Interviewer: A tyrosine on a strand, surrounded by hydrophobic side chains, marks this site on a secreted protein from Enterobacteriaceae.

The target sequence is: MMLKMVMLFLMFFPCYCLPMDIKNIKDCKLEEGNKVKLISLSTVDGSTPYLIFDNVIVSAFLDGSIYSGDIILSKCIHHSLIFALNYGAPYMKGCLITGLSASAERSYKPNGFCFAERNIPESVWFGEDHTLIIIKNNNSVGEWRGKYIIYDSRGDEAQTFNKLPDTKNYKIYRLDLSK

The starting minibinder, of 77 residues, is: QPRGGRPPTRAEHLMFIAIYFFKRGEIVTRPALLNAQHIISEALRDYGDQMTAEERDEGERTLAEIERRLREIDAQQ

Predicted complex (target, then binder):
């Protein structure tokens, strides 16, 4: 007890060498015991999300892009992390993160897929060989195109639909009711 | 050697994060040390002359310590 308190006190004698603040936002278990941590790096320019996989540090967005703003969604679902960043209302960008891959020599990038819409996802549907992110379509932008915007892990672009797919063979996680 | 008022780049962000977690003793395995080494080396190479002296010095010291720990791990094989 006393020795741990002394060590903790010494650790709180900081040398602030860099003007930044790092916050842990969410920790999730992934497949096969792997873990991911969502952190936020705050500077004078805003807060930017980053990922840590068991101590390997990578960009949070799959293409390496930087966005700053407020993290408005962070949840662990089905051995995955889903997050979303509001980077200028009403716009947001987010990703579903499932793992980590080597992308080049000593370089890594997250596995998953991303979305960029005006609403957070209402649900995520995990199928046998693919994943769907379901987002309610904004009536002011695309009402005549369909009620839902669906991102599919197998495709490059979202598509709109008036009806949701058959729920059979999916494990469905609803997000809009659990705020 | 001020950054010139520009926001930090992604490489500089990653370097700051790597330094932060290394100092906390959280970067200890060979893969994590190699990742941190790569991150800090890239930031110093590409942006070192645009960093503040404090930022550059901290990155160089951290990189040297990471490299020493990697040599220790490799010597134990």
């Amino acid at each position: 007890m006393m020795l741990k308190m002394v060590m903790l006190f010494l650790m709180f004698f900081p040398c602030y060498c860099l003007p930044m603040d790092i916050k842990n936002i969410k920790d999730c278990k992934l497949e096969e015991g792997n873990k991911v941590k969502l952190i936020s790096l705050s500077t004078v320019d805003g807060s930017t999300p980053y990922l840590i996989f068991d101590n390997v540090i990578v960009s949070a967005f799959l293409d390496g892009s930087i966005y700053s703003g407020d993290i408005i969604l962070s949840k662990c679902i089905h051995h995955s992390l889903i997050f979303a960043l509001n980077y200028g209302a009403p716009y947001m960008k987010g990703c579903l993160i499932t793992g980590l891959s080597a992308s080049a020599e000593r370089s890594y990038k997250p596995n998953g897929f991303c979305f960029a819409e005006r609403n957070i996802p209402e649900s995520v549907w995990f199928g046998e060989d693919h994943t769907l992110i379901i987002i309610k379509n904004n009536n002011s932008v695309g009402e005549w195109r369909g009620k839902y915007i669906i991102y599919d892990s197998r495709g490059d672009e979202a598509q709109t639909f008036n009806k949701l797919p058959d729920t059979k063979n999916y494990k469905i996680y609803r997000l809009d009711l659990s705020k | 050697q001020p950054r010139g008022g520009r926001p930090p780049t992604r490489a500089e962000h990653l370097m700051f994060i790597a330094i932060y977690f290394f100092k906390r003793g959280e970067i200890v395995t060979r893969p994590a040390l190699l990742n941190a080494q790569h991150i800090i080396s890239e930031a110093l190479r590409d942006y070192g002359d645009q960093m503040t002296a404090e930022e550059r010095d901290e990155g160089e010291r951290t990189l040297a310590e990471i490299e020493r720990r990697l040599r220790e791990i490799d010597a134990q094989q």

How do they meet?

Designer: The binder's helix 1 lies across that tyrosine, Y50, and the target's I39, L41 and I57. Helix 2 meets the target around V56 and R106, and helix 3 touches its L18. All structures and binding outcomes here come from a predictive model, not from measurement. Each variant is compared with the best design so far, the reference.

Interviewer: What does the binder substitution I17M do in helix 1?

Designer: Predicted binding is greatly reduced. I17 sits against the target's I39, L41, Y50 and I57, and with methionine the model cannot place the binder reliably. The patch probably suits a compact, branched side chain better than a long, flexible one.

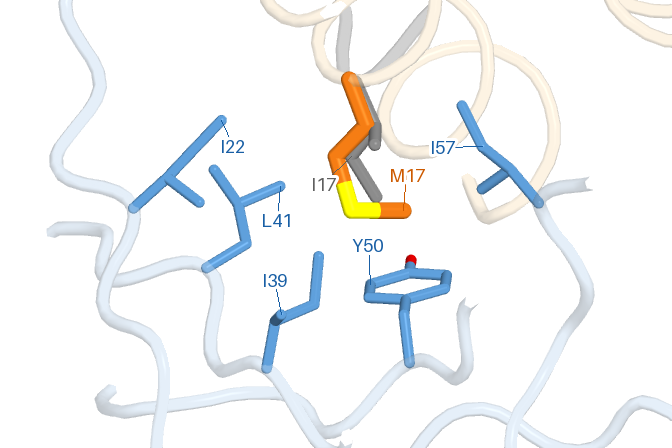
I17M near target I39, L41, Y50 and I57, with the old side chain gray, the new one orange and target residues blue. These views use one predicted model apiece and draw its polar contacts as dashes; some don't hold up in repeat predictions, and the text doesn't count them.

Interviewer: And I27L, in the loop after that helix?

Designer: It scores below the reference. I27 only grazes target I57, and leucine makes no lasting contact, a difference too small to explain the result clearly.

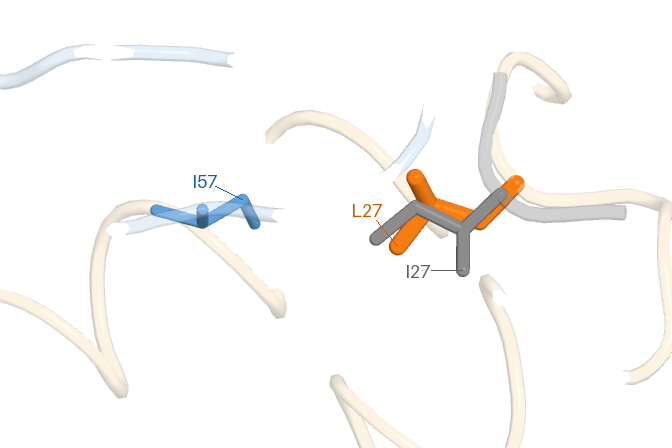
I27L beside target I57.

Interviewer: What about R61A, in helix 3?

Designer: Computed binding goes up, and this becomes the reference. Neither side chain holds a target contact, so the effect is presumably indirect. Binder F16 shifts from target L18 toward I22 and L41, while binder Y20 and E55 lose some packing.

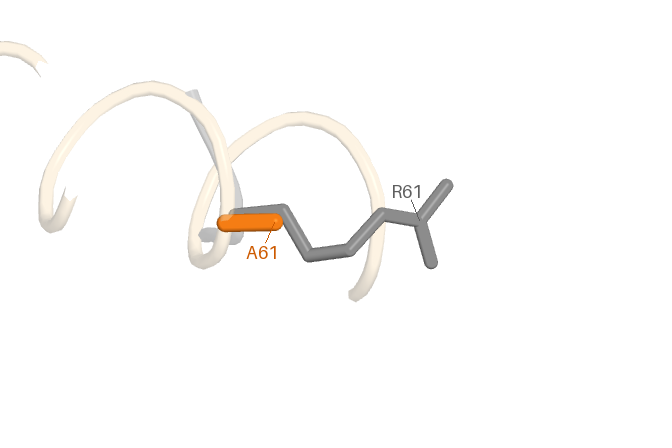
R61A, with the old binder laid onto the new pose and no target residue close enough to draw.

Interviewer: How does R10L+N35D+H38Q fare?

Designer: It is a far poorer predicted binder, with no dependable pose. In the reference, R10 rests on target G64 and I66, N35 hydrogen-bonds to the backbone of target I57, and H38 lies against target R106. Any of these could matter.

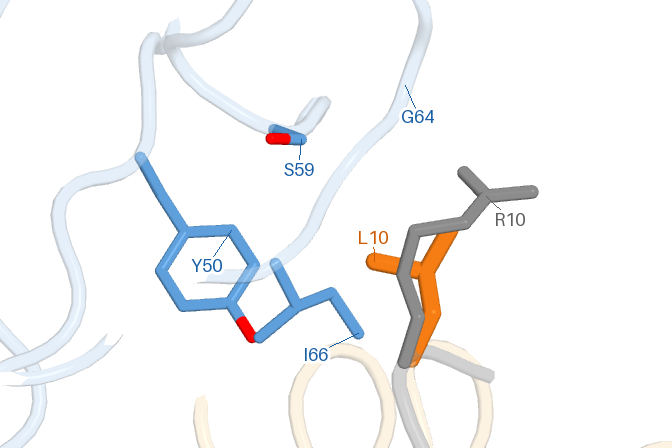
R10L near target Y50, S59, G64 and I66.

Interviewer: And R10P alone?

Designer: Computed binding drops sharply. Proline keeps target I66 but loses G64, and binder F16 and I17 lose some hydrophobic packing. Lacking arginine's reach and a backbone NH, it may alter how helix 1 sits.

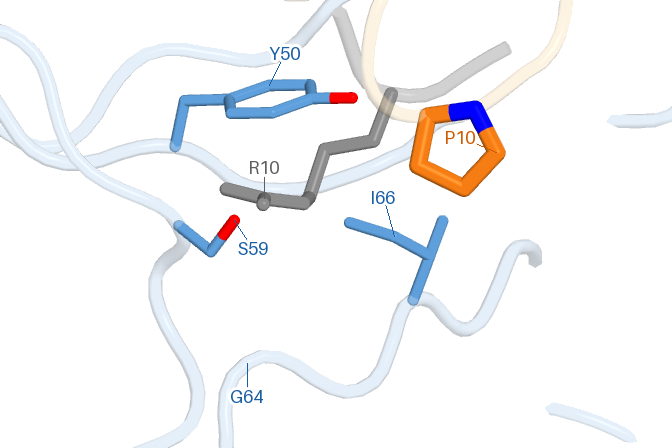
R10P beside target G64 and I66.

Interviewer: What happens with I17M+E55R+E58R?

Designer: It scores far below the reference, again without a reliable pose. Binder E55 only brushes target C17, and E58 has no stable partner. I17M could account for this, given its effect alone, though the helix 3 charge reversals may contribute.

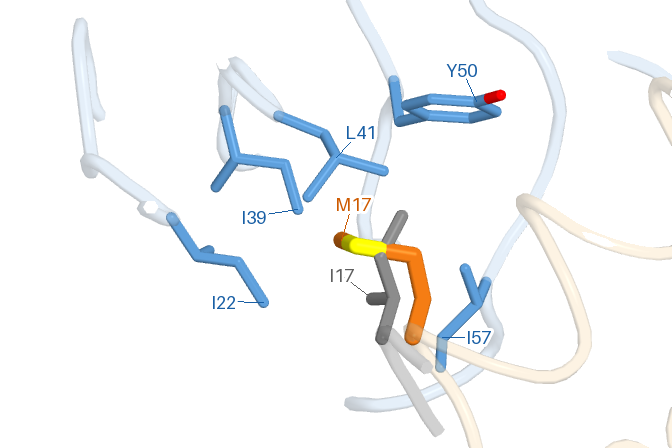
I17M among target I22, I39, L41, Y50 and I57.

Interviewer: What about P31K, in helix 2?

Designer: Predicted binding is improved, and the substitution is kept. Lysine lies against target V56 and Y108, which proline hardly reaches. Binder N35 adds packing with target Y108 and a hydrogen bond to the R106 backbone, and binder I17 gains target L41. Either the packing or the removal of proline may help.

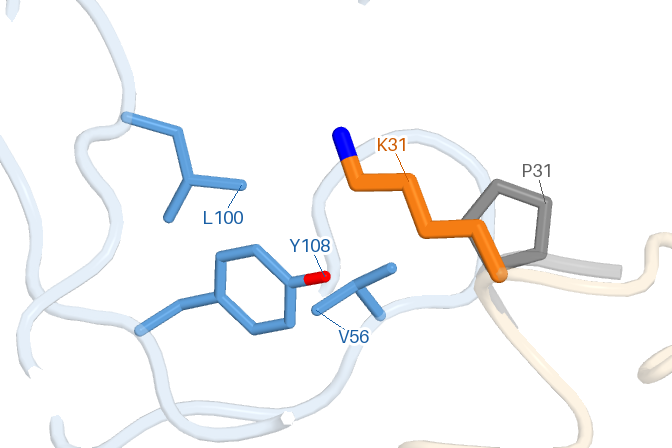
P31K near target V56, L100 and Y108.

Interviewer: And H13K+L14F+E26Q?

Designer: By the model, it is much less likely to bind. K13 trades histidine's packing and hydrogen bond with target Y50 for a salt bridge to D45. F14 spreads from target Y50 onto I57, V58 and S59, while Q26 keeps the backbone hydrogen bond to target N55. The helix 1 substitutions seem the likelier causes.

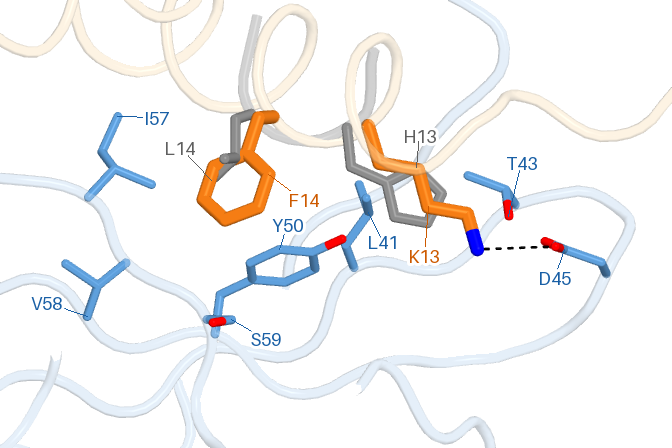
H13K+L14F near target D45, Y50, V58 and S59.

Interviewer: How about L14F+K31R+L34D?

Designer: Computed binding goes down steeply. F14 again reaches target V58 and S59, and R31 retains lysine's contacts. D34 replaces packing against target R106 with a salt bridge, while binder N35 and Q37 lose their hydrogen bonds to that residue. The individual effects cannot be separated.

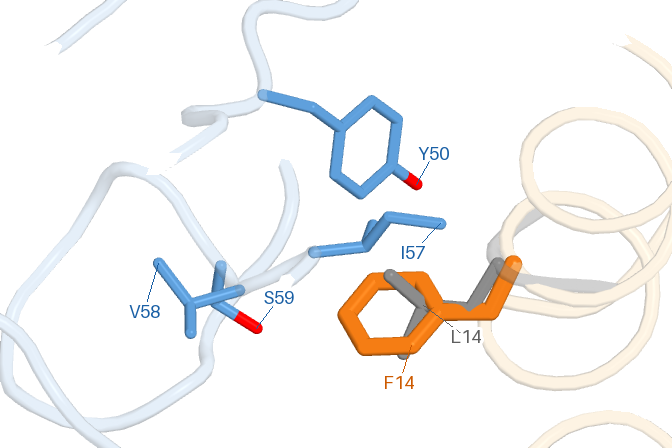
L14F beside target Y50, I57, V58 and S59.

Interviewer: What does A32L do in helix 2?

Designer: It makes a much poorer predicted binder. Alanine touches target N55, and leucine adds V56. Binder E26 loses its hydrogen bond to target N55 and pairs with K37, while helix 1 contacts shift. The extra bulk probably displaces its neighbors.

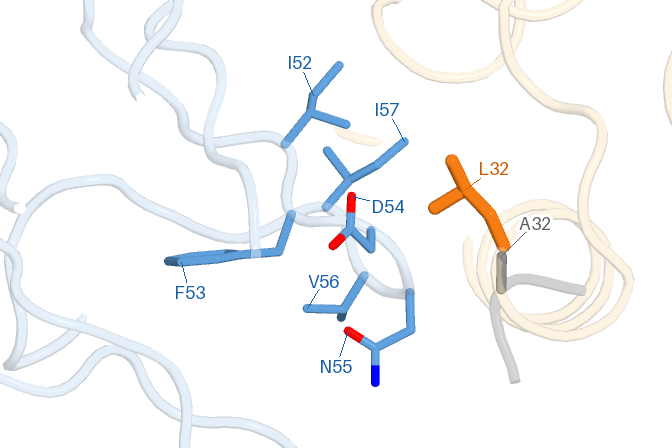
A32L near target I52, N55 and V56.

Interviewer: And H13K by itself?

Designer: Predicted binding is reduced. Lysine keeps target L41 but again exchanges Y50 for D45, and binder R10 and N35 lose contacts. The salt bridge apparently cannot replace a ring that both packs and hydrogen-bonds.

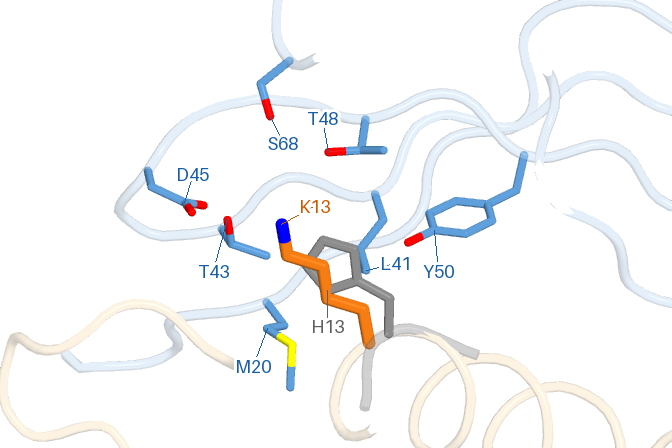
H13K among target L41, D45, T48 and Y50.

Interviewer: What about H38Y, in helix 2?

Designer: Predicted binding is essentially unchanged, so histidine stays. Either ring can lie against target R106, and tyrosine's added contact with S107 brings no evident benefit.

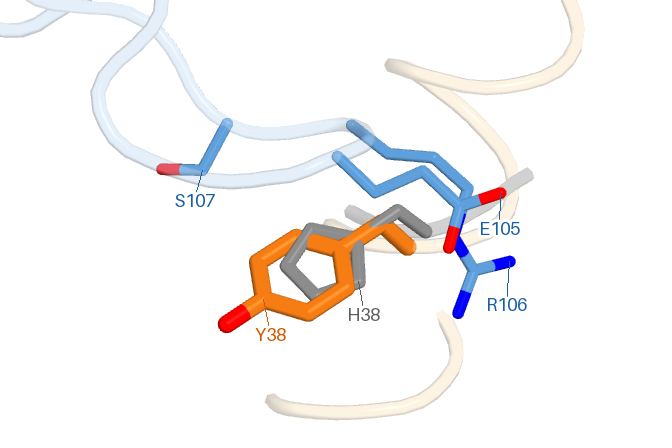
H38Y beside target E105, R106 and S107.

Interviewer: How does F21Y+K23E+E58A compare?

Designer: It scores above the reference, and all three carry forward. Y21 keeps target I22 and I52 but loses I39. The other two positions previously lack stable contacts; now E23 touches target C15 and hydrogen-bonds to the Y16 backbone, and binder A58 and A61 meet that tyrosine. Binder E54 also bonds to the backbone of target C17. Engaging this loop plausibly helps, but no substitution can be credited alone.

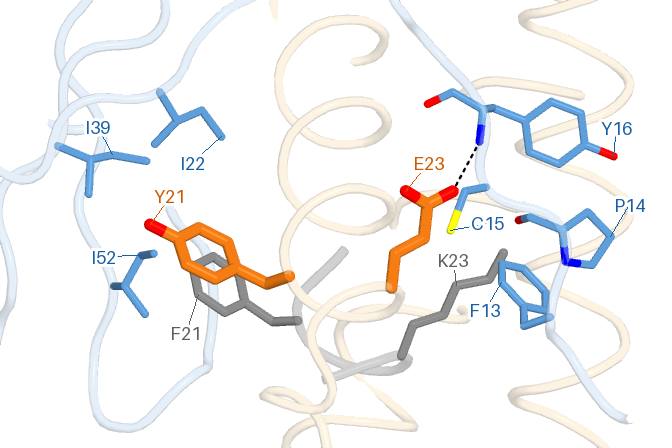
F21Y+K23E near target C15, Y16, I22 and I52.

Interviewer: And N35P+I39W+A61V?

Designer: The model finds it less likely to bind. P35 keeps target Y108 but loses V56 and the hydrogen bonds to the I57 and R106 backbones. W39 swaps packing on target I57 for a bond to its backbone, and V61 moves from target Y16 to F13. Proline within helix 2 is a plausible, unproven cause.

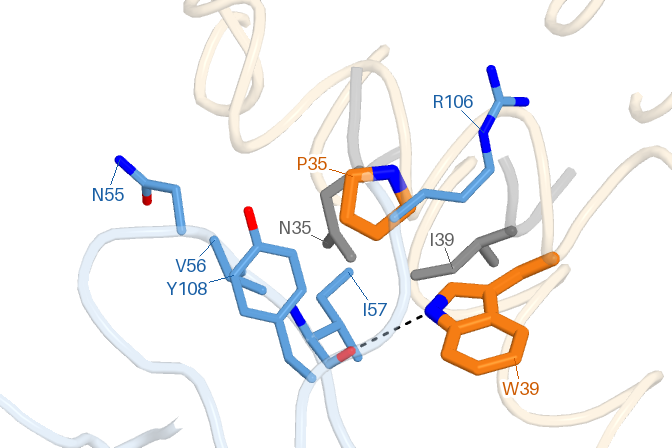
N35P+I39W near target V56, I57, R106 and Y108.

Interviewer: What does E26Q do alone?

Designer: It scores about level with the reference and is not kept. This loop residue bonds to target N55 through its own backbone, which glutamine can do equally well.

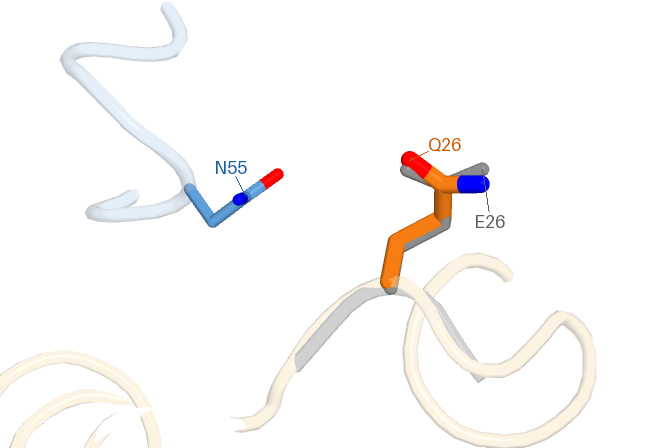
E26Q beside target N55.

Interviewer: And K31V?

Designer: Computed binding holds roughly steady, and lysine stays. Valine only skims target V56 and Y108, as proline does. This suggests that P31K owes more to removing proline than to lysine's packing or charge.

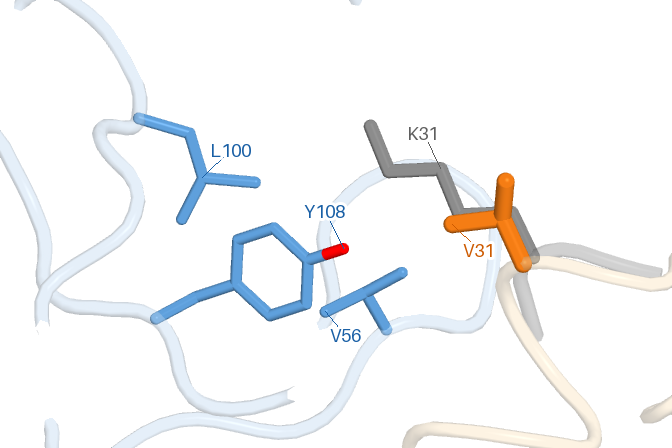
K31V near target V56, L100 and Y108.

Interviewer: What about L14Y?

Designer: Predicted binding is strongly reduced. Leucine touches just target Y50, whereas tyrosine adds V58, S59 and a hydrogen bond to the S59 backbone. Meanwhile binder E23, A58 and A61 lose their contacts with target Y16. A large ring here may shift the whole binder, consistent with both L14F variants.

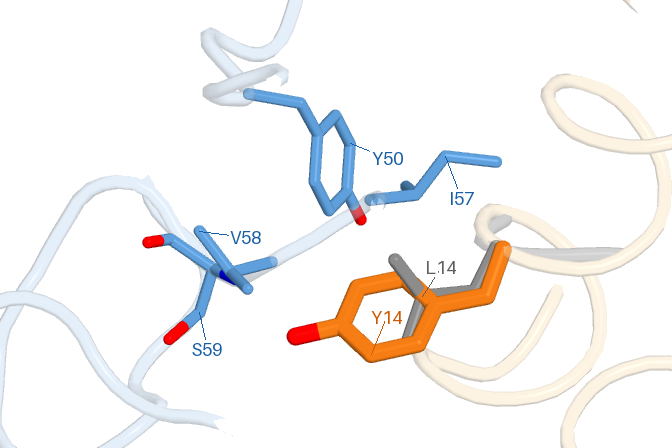
L14Y beside target Y50, V58 and S59.

Interviewer: And H13E+K31Q+D57E?

Designer: It is a poorer predicted binder. E13 keeps target L41 and the Y50 hydrogen bond but loses T48. Q31 retains lysine's contacts, and E57 gives up a faint touch on target Y16. A carboxylate may sit badly beside the hydrophobic patch, though H13E is not isolated.

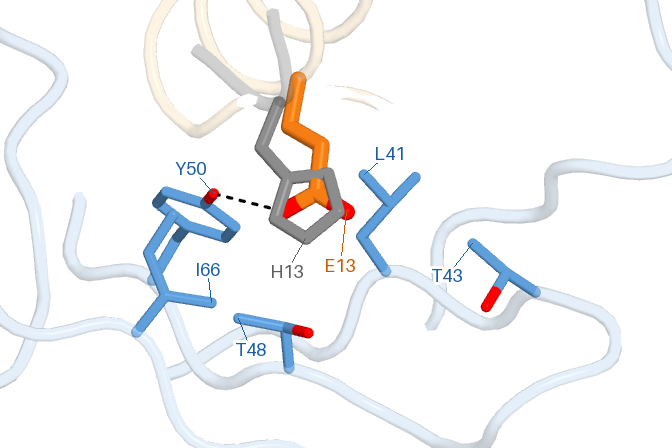
H13E among target L41, T48 and Y50.

Interviewer: Which design comes out best overall?

Designer: The one carrying F21Y+K23E+P31K+E58A+R61A. It is a far better predicted binder than the start, and its interface is modelled with confidence.

Its sequence is: QPRGGRPPTRAEHLMFIAIYYFERGEIVTRKALLNAQHIISEALRDYGDQMTAEERDAGEATLAEIERRLREIDAQQ

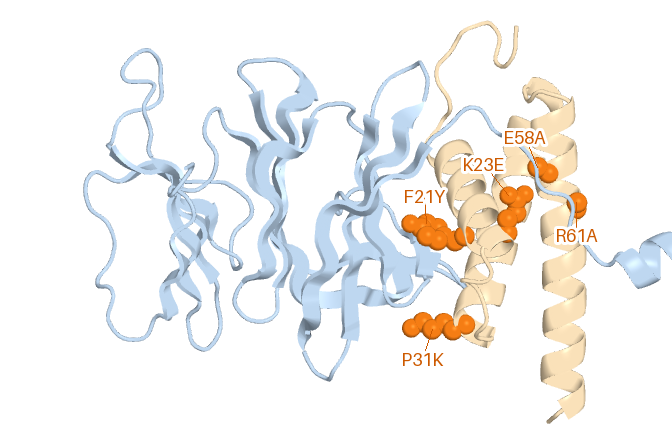
The final complex, with the target pale blue, the binder pale orange and side chains that differ from the start as orange spheres.

Interviewer: So what does this target want from a binder?

Designer: The predictions favor a closely fitted helix 1 around target Y50: branched I17 on the hydrophobic patch, H13 for packing and hydrogen bonding, moderately sized L14, and long R10 reaching target G64 and I66. In helix 2 they favor a small residue at 32, something other than proline at 31, and probably N35's amide against the target backbone. Contact with the target's Y16 loop, through binder E23 and alanines at 58 and 61, appears useful as a group. Binder positions 26 and 38 tolerate similar side chains.

They disfavor methionine at 17, aromatic rings at 14, lysine at 13, leucine at 27 or 32, and proline at 10 and possibly 35. Added contacts or salt bridges seem not to pay when they disturb the existing fit.